Our target is 6,7-dimethyl-8-ribityllumazine synthase from Albugo, an enzyme of riboflavin biosynthesis.

Here is its sequence: MNKAVLSLPLGRILIVAMEEPKPMIEALLLRCKDQLAKYQVQARNVHVLLLQDSDQFLLAIQQGYQANTFDGVICIGCVFPTKHRQVRPNVEDPSLPFRYDAVTHEVMEASLDMDVPIIWGVLPANDETDALEVFGLGKEEGFFAEEVATRVVKMALLNKILFCHPQKFE

We start from this nanobody: EVQLVESGGGLVQTGDSLRLSCAASGSLSGLVYMAWFRQAPGKQRELVARVYFSGILSYADFAKVRFTISRDTAKQTVYLQMSSLRPEDTAVYYCAVRVYGPKYWGQGTQVTVSS

Modelled complex:
């Protein structure tokens, strides 16, 4: 038990983030990094990849993992529906919720296949102002980024314990 | 299209516990979060807790210690377990669900905590 206080070293944490909207994403990244530092994850072990499209998350995770081993992955971003593509009020892009759900499930399956925790923090919102509410950055204060960082650390530590039998670490 | 039915409110005494339930009917495709808000007399509506579709939890500071939010995904139901209730917890408690696009509200359930 005191070996857990002396801690298994966490190696590298990968943050894969959408680049836009930049002020919001930078705020979420700062909060994530600050929270990781509270768990003594050193800044040099936090790697950030920026994406332009949400469709690129799985590929970026797979390519990043081939280049380096990571103890955990955080995905951060916001998906906005395209208002200019909706010509009629009752004719929305009906595939958008299903595509978002499909990407979410694909990433969750990849986490199991790769034996690495991947925390999916990509949320939909109507516009940039609405996104502040969704992520708890606006009037309704929240700790979404901090909770994402906390979860990846806890899952990464649990994963090391389960795959590295006590005799291998003791 | 989502309809929310809250239950579990009532009159209780200081120190009691109470469990609120909110059942959602309709499609929760694109779920972002389910949440509890409250509004005390003469005050603005305020967040109590929310649970994101991924299972991530977020609490208001006053709720962190005494309240627990949880979700039963199969029943499309969100719960608020309230412990060590105080008279200042007296309020109408509202269930909220955010899906992709709209946010839905329940009609609210009254919680009254007497000394």
């Amino acid at each position: 038990m005191n070996k857990a206080v002396l801690s298994l070293p966490l190696g590298r944490i990968l943050i894969v983030a959408m680049e836009e909207p930049k002020p919001m994403i930078e705020a979420l990244l700062l909060r994530c990094k600050d929270q990781l530092a509270k768990y003594q994850v050193q800044a040099r072990n936090v790697h950030v990849l920026l994406l332009q499209d949400s469709d690129q998350f799985l590929l970026a995770i797979q390519q990043g993992y081939q280049a380096n081993t990571f103890d955990g992955v955080i995905c951060i971003g916001c998906v906005f529906p395209t208002k200019h593509r909706q010509v009629r009020p009752n004719v929305e892009d009906p595939s958008l919720p299903f595509r978002y759900d499909a990407v979410t499930h694909e990433v969750m399956e990849a986490s199991l296949d790769m034996d690495v925790p991947i925390i999916w923090g990509v949320l939909p919102a109507n516009d940039e102002t609405d996104a502040l509410e969704v992520f708890g950055l606006g009037k309704e204060e929240g700790f979404f980024a901090e909770e994402v960082a906390t979860r990846v650390v806890k899952m990464a530590l649990l994963n090391k314990i389960l795959f590295c039998h006590p005799q291998k670490f003791e | 299209e989502v309809q929310l039915v809250e239950s579990g409110g009532g009159l209780v005494q200081t120190g009691d516990s109470l469990r609120l339930s909110c059942a959602a009917s309709g499609s929760l495709s694109g779920l972002v979060y389910m949440a509890w808000f409250r509004q005390a007399p003469g005050k603005q509506r305020e967040l109590v807790a929310r649970v994101y579709f991924s299972g991530i939890l977020s609490y208001a500071d006053f709720a962190k210690v005494r309240f627990t939010i949880s979700r039963d995904t199969a029943k499309q139901t969100v719960y608020l377990q309230m412990s060590s209730l105080r008279p200042e917890d007296t309020a109408v408690y509202y269930c909220a669900v955010r899906v992709y696009g709209p946010k839905y509200w329940g009609q609210g359930t009254q919680v009254t905590v007497s000394s």

Residues are numbered sequentially along each chain, not by an antibody scheme. Every structure and outcome here comes from computation rather than experiment.

The site on the target combines hydrophobic surface, including Pro97, Leu123, Pro124, Val134 and Phe144, with the acidic Asp130, Glu133 and Glu140. Each design is compared with the parent sequence, the best one so far, and its edits carry forward only if it does better.

## Design 1: R98Y

R98Y, in CDR3, lowers predicted affinity. The arginine forms salt bridges with target Asp130 and Glu133. Tyrosine still touches target Val134 and hydrogen-bonds to Asn126 and Asp130, but a neutral ring probably cannot replace a positive charge beside these acids.

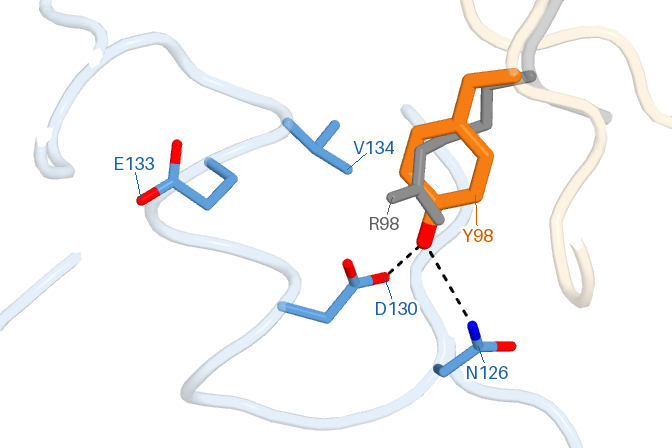
R98Y, with the old side chain gray, the new one orange, and target Asn126, Asp130, Glu133 and Val134 blue. These views use one predicted model apiece and draw its polar contacts as dashes; the text follows the consensus of the predictions, so the two can differ.

## Design 2: S54R

With S54R in CDR2, predicted affinity is essentially unchanged. Serine's backbone hydrogen bond to target Arg151 gives way to arginine resting against target Thr104, apparently an even trade.

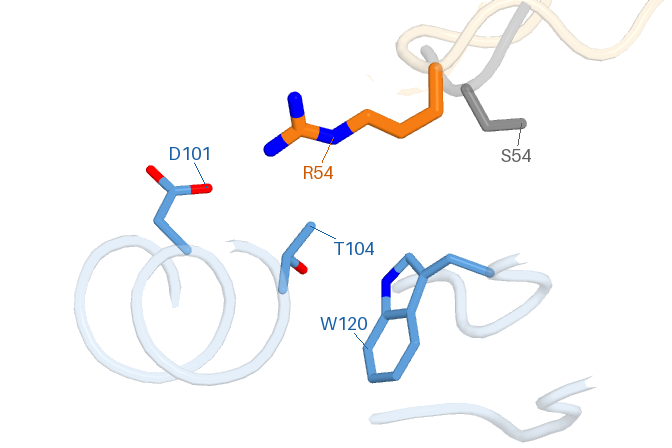
S54R beside target Asp101, Thr104 and Trp120.

## Design 3: G30D/Y52R

G30D/Y52R, spanning CDR1 and CDR2, underperforms badly in silico, and the binder cannot be placed reliably. In the parent sequence, Gly30 has no stable contact, while Tyr52 lies against target Leu123 and Phe144 and hydrogen-bonds to the Val134 backbone. Putting a charge into that hydrophobic patch is a plausible cause, but we cannot separate the edits.

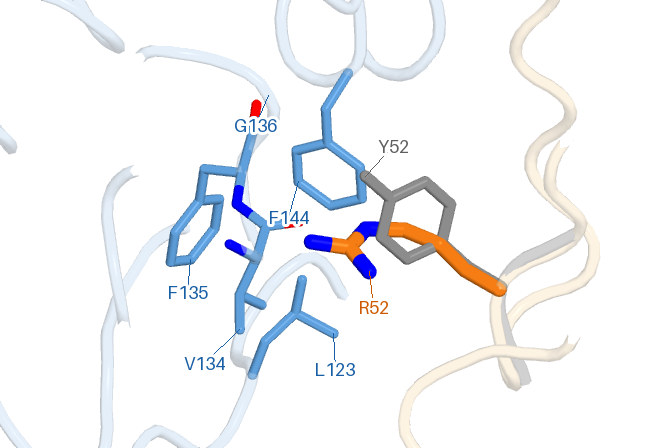
Y52R overlaid on the parent's pose, with target Leu123, Val134 and Phe144.

## Design 4: S29T

S29T, in CDR1, performs much like the parent sequence in silico. Serine has no consistent partner, and threonine reaches target Phe98. Meanwhile, binder Arg50 loses its hydrogen bond to the target's Glu140 backbone.

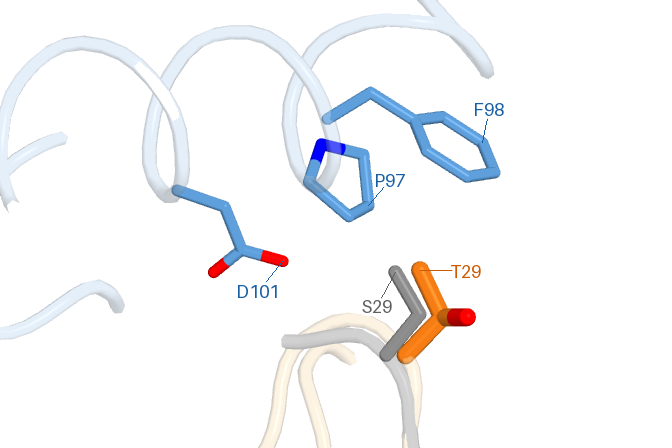
S29T near target Pro97, Phe98 and Asp101.

## Design 5: S58F

S58F, in CDR2, sharply decreases predicted affinity. Serine only grazes target Gly142 and Phe143, whereas phenylalanine settles against Phe143. The contacts do not explain so large a drop, though the ring may be too bulky beside this target loop.

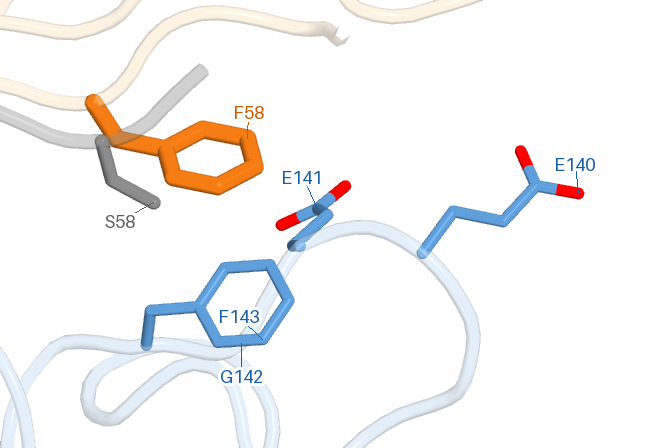
S58F beside target Glu140, Glu141, Gly142 and Phe143.

## Design 6: I56S

Also in CDR2, I56S underperforms by a wide margin in silico. Isoleucine sits against target Phe144, and with serine no dependable binding arrangement emerges. A small polar group presumably cannot supply that hydrophobic contact.

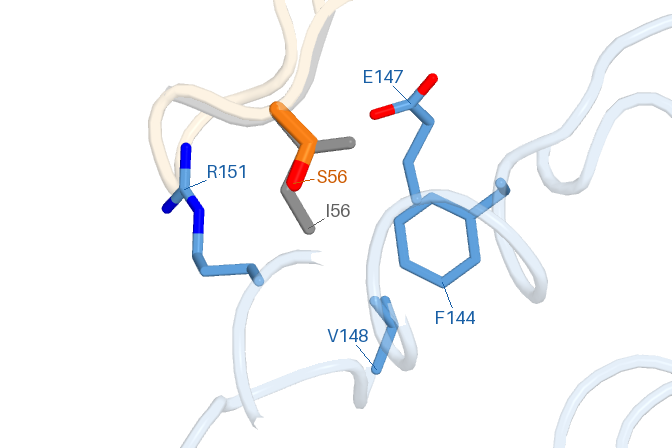
I56S overlaid on the parent's pose, with target Phe144, Glu147, Val148 and Arg151.

## Design 7: V32M

V32M, in CDR1, leaves predicted affinity about level. Valine touches target Pro124, but methionine meets target Phe144, with the binder docked differently. We therefore cannot assume that methionine fits the original arrangement.

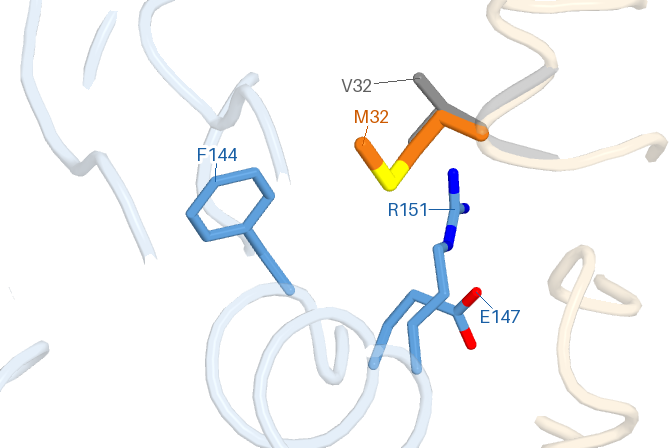
V32M with the old binder overlaid on the new pose, beside target Phe144, Glu147 and Arg151.

## Design 8: S29P

S29P, in CDR1, increases predicted affinity and joins the parent sequence. Where serine had no lasting contact, proline lies against target Pro97 and Phe98, and the backbone of binder Gly30 gains a hydrogen bond to target Asp101. Binder Arg50 and Lys103 give up some contact with target Glu140. Threonine reached target Phe98 without benefit, so proline's advantage may come from shaping the loop for broader contact.

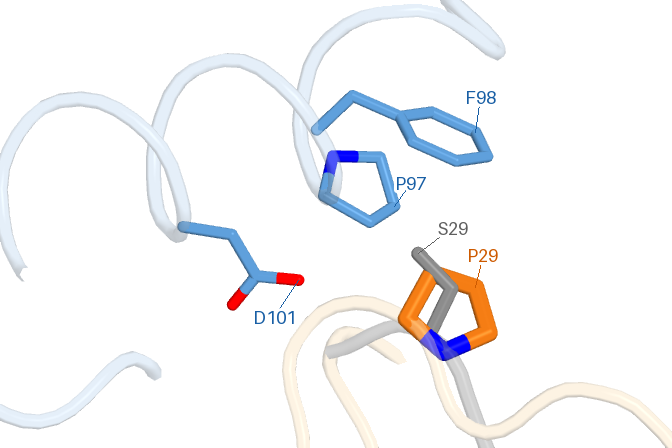
S29P with target Pro97, Phe98 and Asp101.

## Design 9: G30Y

Next door, G30Y underperforms in silico. Tyrosine leans on target Pro97 and Asp101, but glycine's backbone hydrogen bond disappears, as does binder Pro29's packing against target Pro97 and Phe98. The ring seems to gain its contacts at its neighbour's expense.

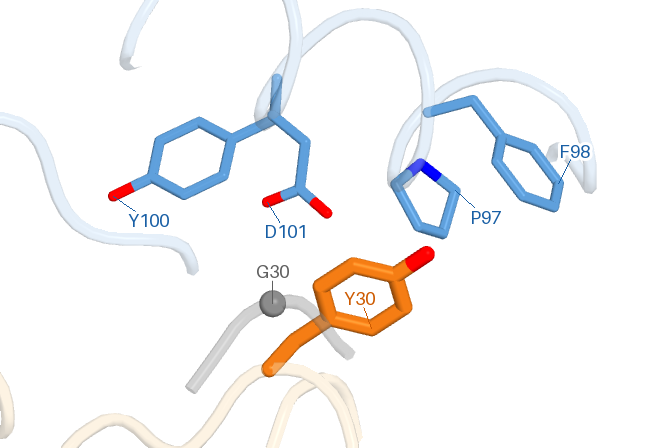
G30Y beside target Pro97, Phe98, Tyr100 and Asp101.

## Design 10: G101V

In CDR3, G101V outperforms the parent sequence in silico and is carried forward. Glycine offers only a backbone hydrogen bond to target Asn126. Valine nestles against target Pro81, Ala125 and Asn126, probably filling space that glycine leaves empty.

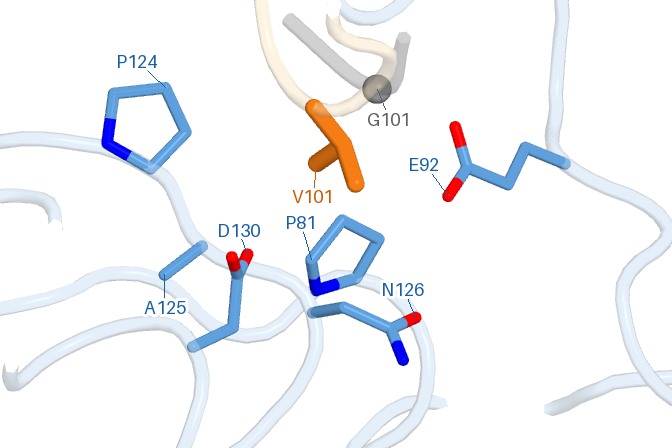
G101V among target Pro81, Pro124, Ala125 and Asn126.

## Design 11: R98K

With R98K in CDR3, predicted affinity decreases. Lysine keeps the salt bridge to target Asp130 and hydrogen-bonds to Asn126, but loses target Glu133 and Val134. Binder Pro29 and Val101 also shed some packing. Charge alone appears insufficient, and arginine's longer reach and broad guanidinium group may matter too.

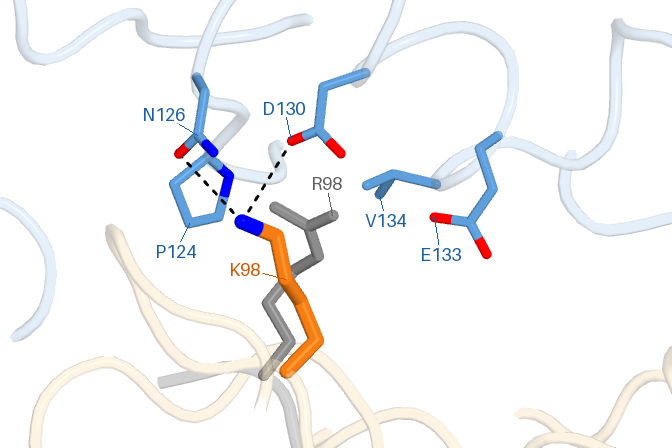
R98K with target Asn126, Asp130, Glu133 and Val134.

## Design 12: S54G

S54G, in CDR2, underperforms in silico. The backbone hydrogen bond to target Arg151 survives, although binder Val101 loses touch with target Ala125. The local contacts offer no explanation. Since arginine was tolerated here, glycine may simply make the loop too flexible.

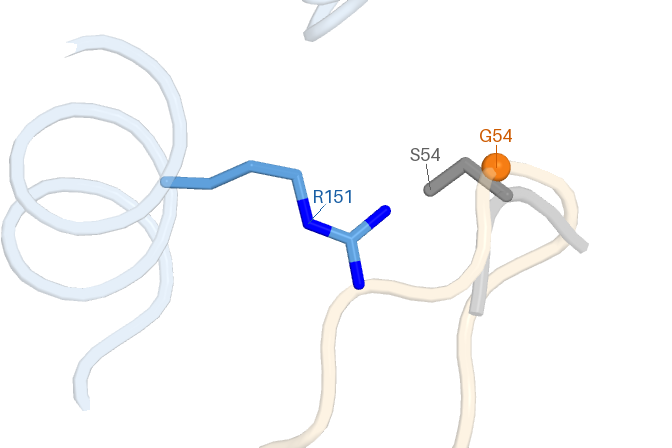
S54G beside target Arg151.

## Design 13: V32I

V32I, in CDR1, brings a steep fall in predicted affinity. Isoleucine retains target Pro124 but loses Leu123, and binder Pro29 and Gly30 release target Pro97, Phe98 and Asp101. Extra bulk on a branched side chain may push the loop out of position.

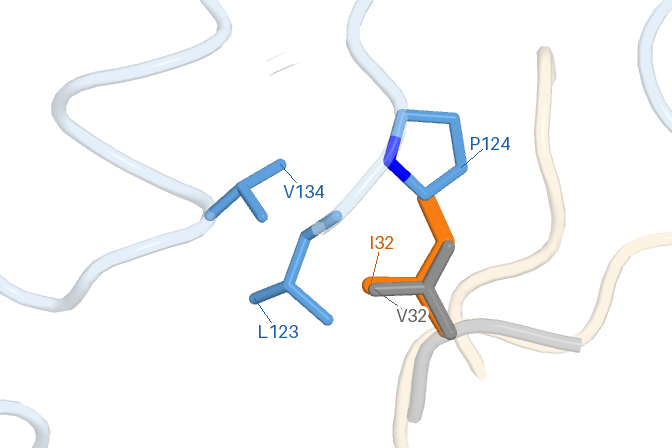
V32I with target Leu123, Pro124 and Val134.

## Design 14: L57I/P102E

L57I/P102E increases predicted affinity, and both edits enter the parent sequence. Before and after, CDR2 position 57 merely brushes target Glu147, and CDR3 position 102 has no stable partner.

The changes lie elsewhere. Binder Tyr33 moves from target Glu133 to Val134, and binder Val32 leaves target Leu123. Target Pro124 gains packing from binder Val101 and a hydrogen bond to its backbone from binder Arg98. This suggests an indirect effect on the loops, which we cannot assign to either edit.

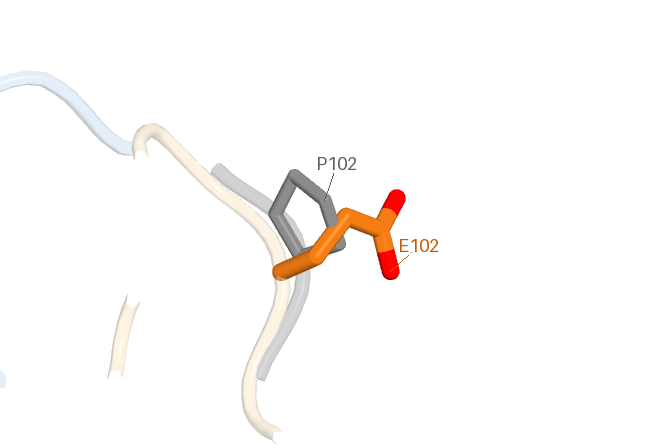
P102E, with no target residue near enough to draw.

## Design 15: Y59H

Y59H, in CDR2, makes little difference in silico. Either ring only skims target Phe143, consistent with a peripheral position.

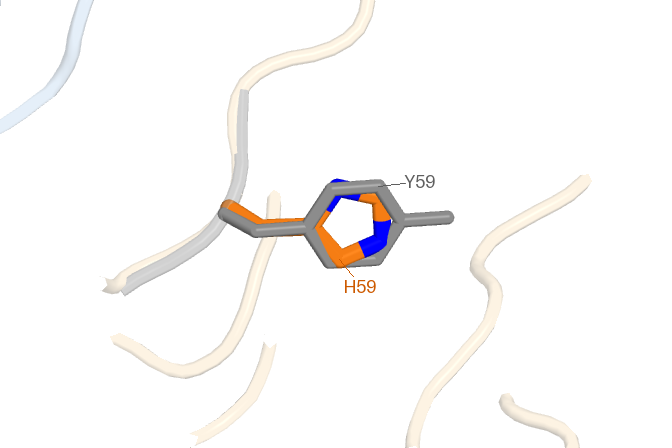
Y59H, with no target residue within drawing range.

## Design 16: R50N

R50N, in CDR2, greatly decreases predicted affinity. Arginine hydrogen-bonds to the backbones of target Glu133 and Glu140, touches Val134 and forms a salt bridge with Glu140. The shorter, neutral asparagine keeps none of this, and binder Phe37 and Lys103 also lose target Glu140. Binder Tyr33 and Arg98 regain target Glu133, but that apparently cannot compensate.

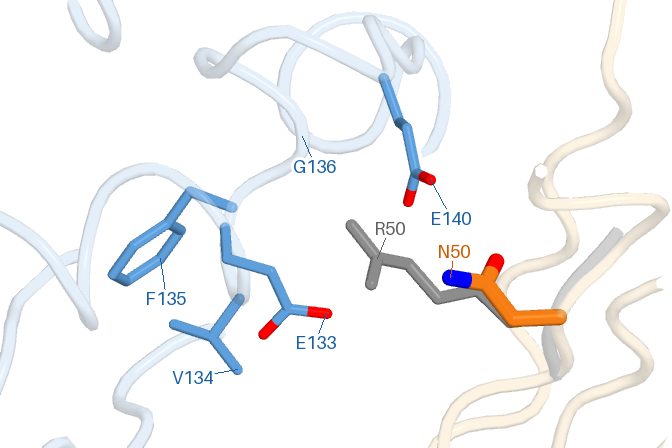
R50N near target Glu133, Val134 and Glu140.

## Design 17: I56V

I56V, in CDR2, underperforms the parent sequence in silico. Isoleucine now spans target Phe144, Glu147, Val148 and Arg151, and valine, one carbon smaller, misses Arg151. Together with the serine result, this suggests that both hydrophobicity and reach matter along this helix.

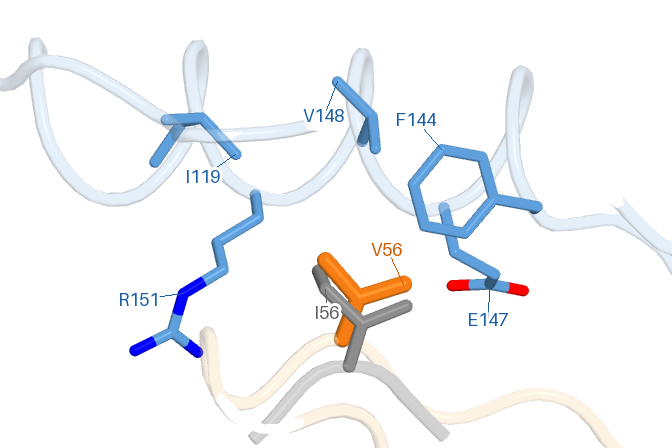
I56V against target Phe144, Glu147, Val148 and Arg151.

## Design 18: S58H/Y100D

With S58H/Y100D, predicted affinity drops sharply. In CDR2, histidine replaces serine's hydrogen bond to the target's Phe143 backbone with packing against Gly142 and Phe143. In CDR3, binder Tyr100 covers target Leu96, Pro97, Tyr100 and Pro124, whereas aspartate meets only target Phe98. Binder Pro29 and Gly30 lose their contacts too. Crowding at binder position 58 and loss of the aromatic ring are both plausible causes, and this design isolates neither.

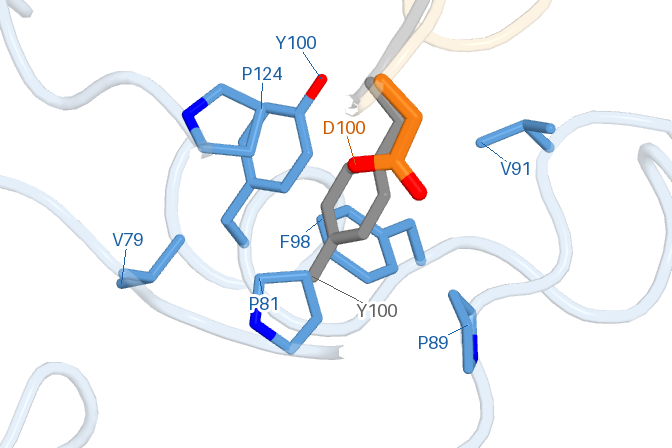
Y100D among target Pro81, Phe98, Tyr100 and Pro124.

## What this target wants

The best overall is design 14, carrying S29P/L57I/G101V/P102E. It far outperforms the starting nanobody in silico, and its interface is modelled with confidence.

Here is its sequence: EVQLVESGGGLVQTGDSLRLSCAASGSLPGLVYMAWFRQAPGKQRELVARVYFSGIISYADFAKVRFTISRDTAKQTVYLQMSSLRPEDTAVYYCAVRVYVEKYWGQGTQVTVSS

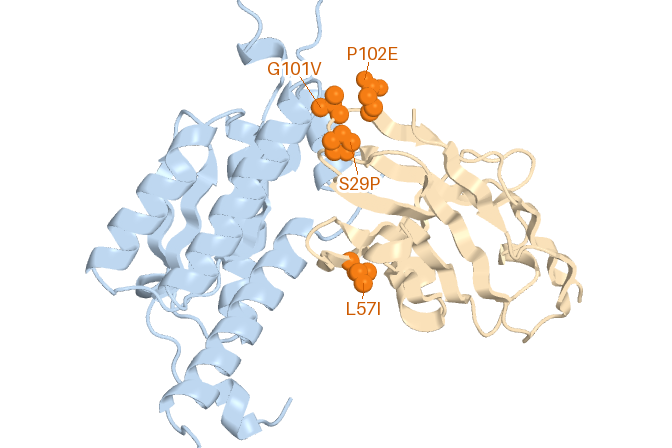
The final complex, with the target pale blue, the binder pale orange and the side chains of S29P/L57I/G101V/P102E as orange spheres.

The predictions favor arginines at binder positions 50 and 98, facing the target's acids and backbone. Around them, they favor nonpolar coverage: binder Ile56 along the target's Phe144 helix, binder Pro29 against target Pro97 and Phe98, and binder Val101 beside target Pro81 and Ala125. The binder's aromatic Tyr52 and Tyr100 also look worth keeping, although each was changed only alongside another edit.

The predictions also favor leaving binder Gly30, Val32 and Ser58 small, and avoiding glycine at position 54. They argue against shortening or neutralizing the binder's two arginines, or trimming its Ile56. Added bulk seems to help where it fills open space and leaves neighbouring contacts intact.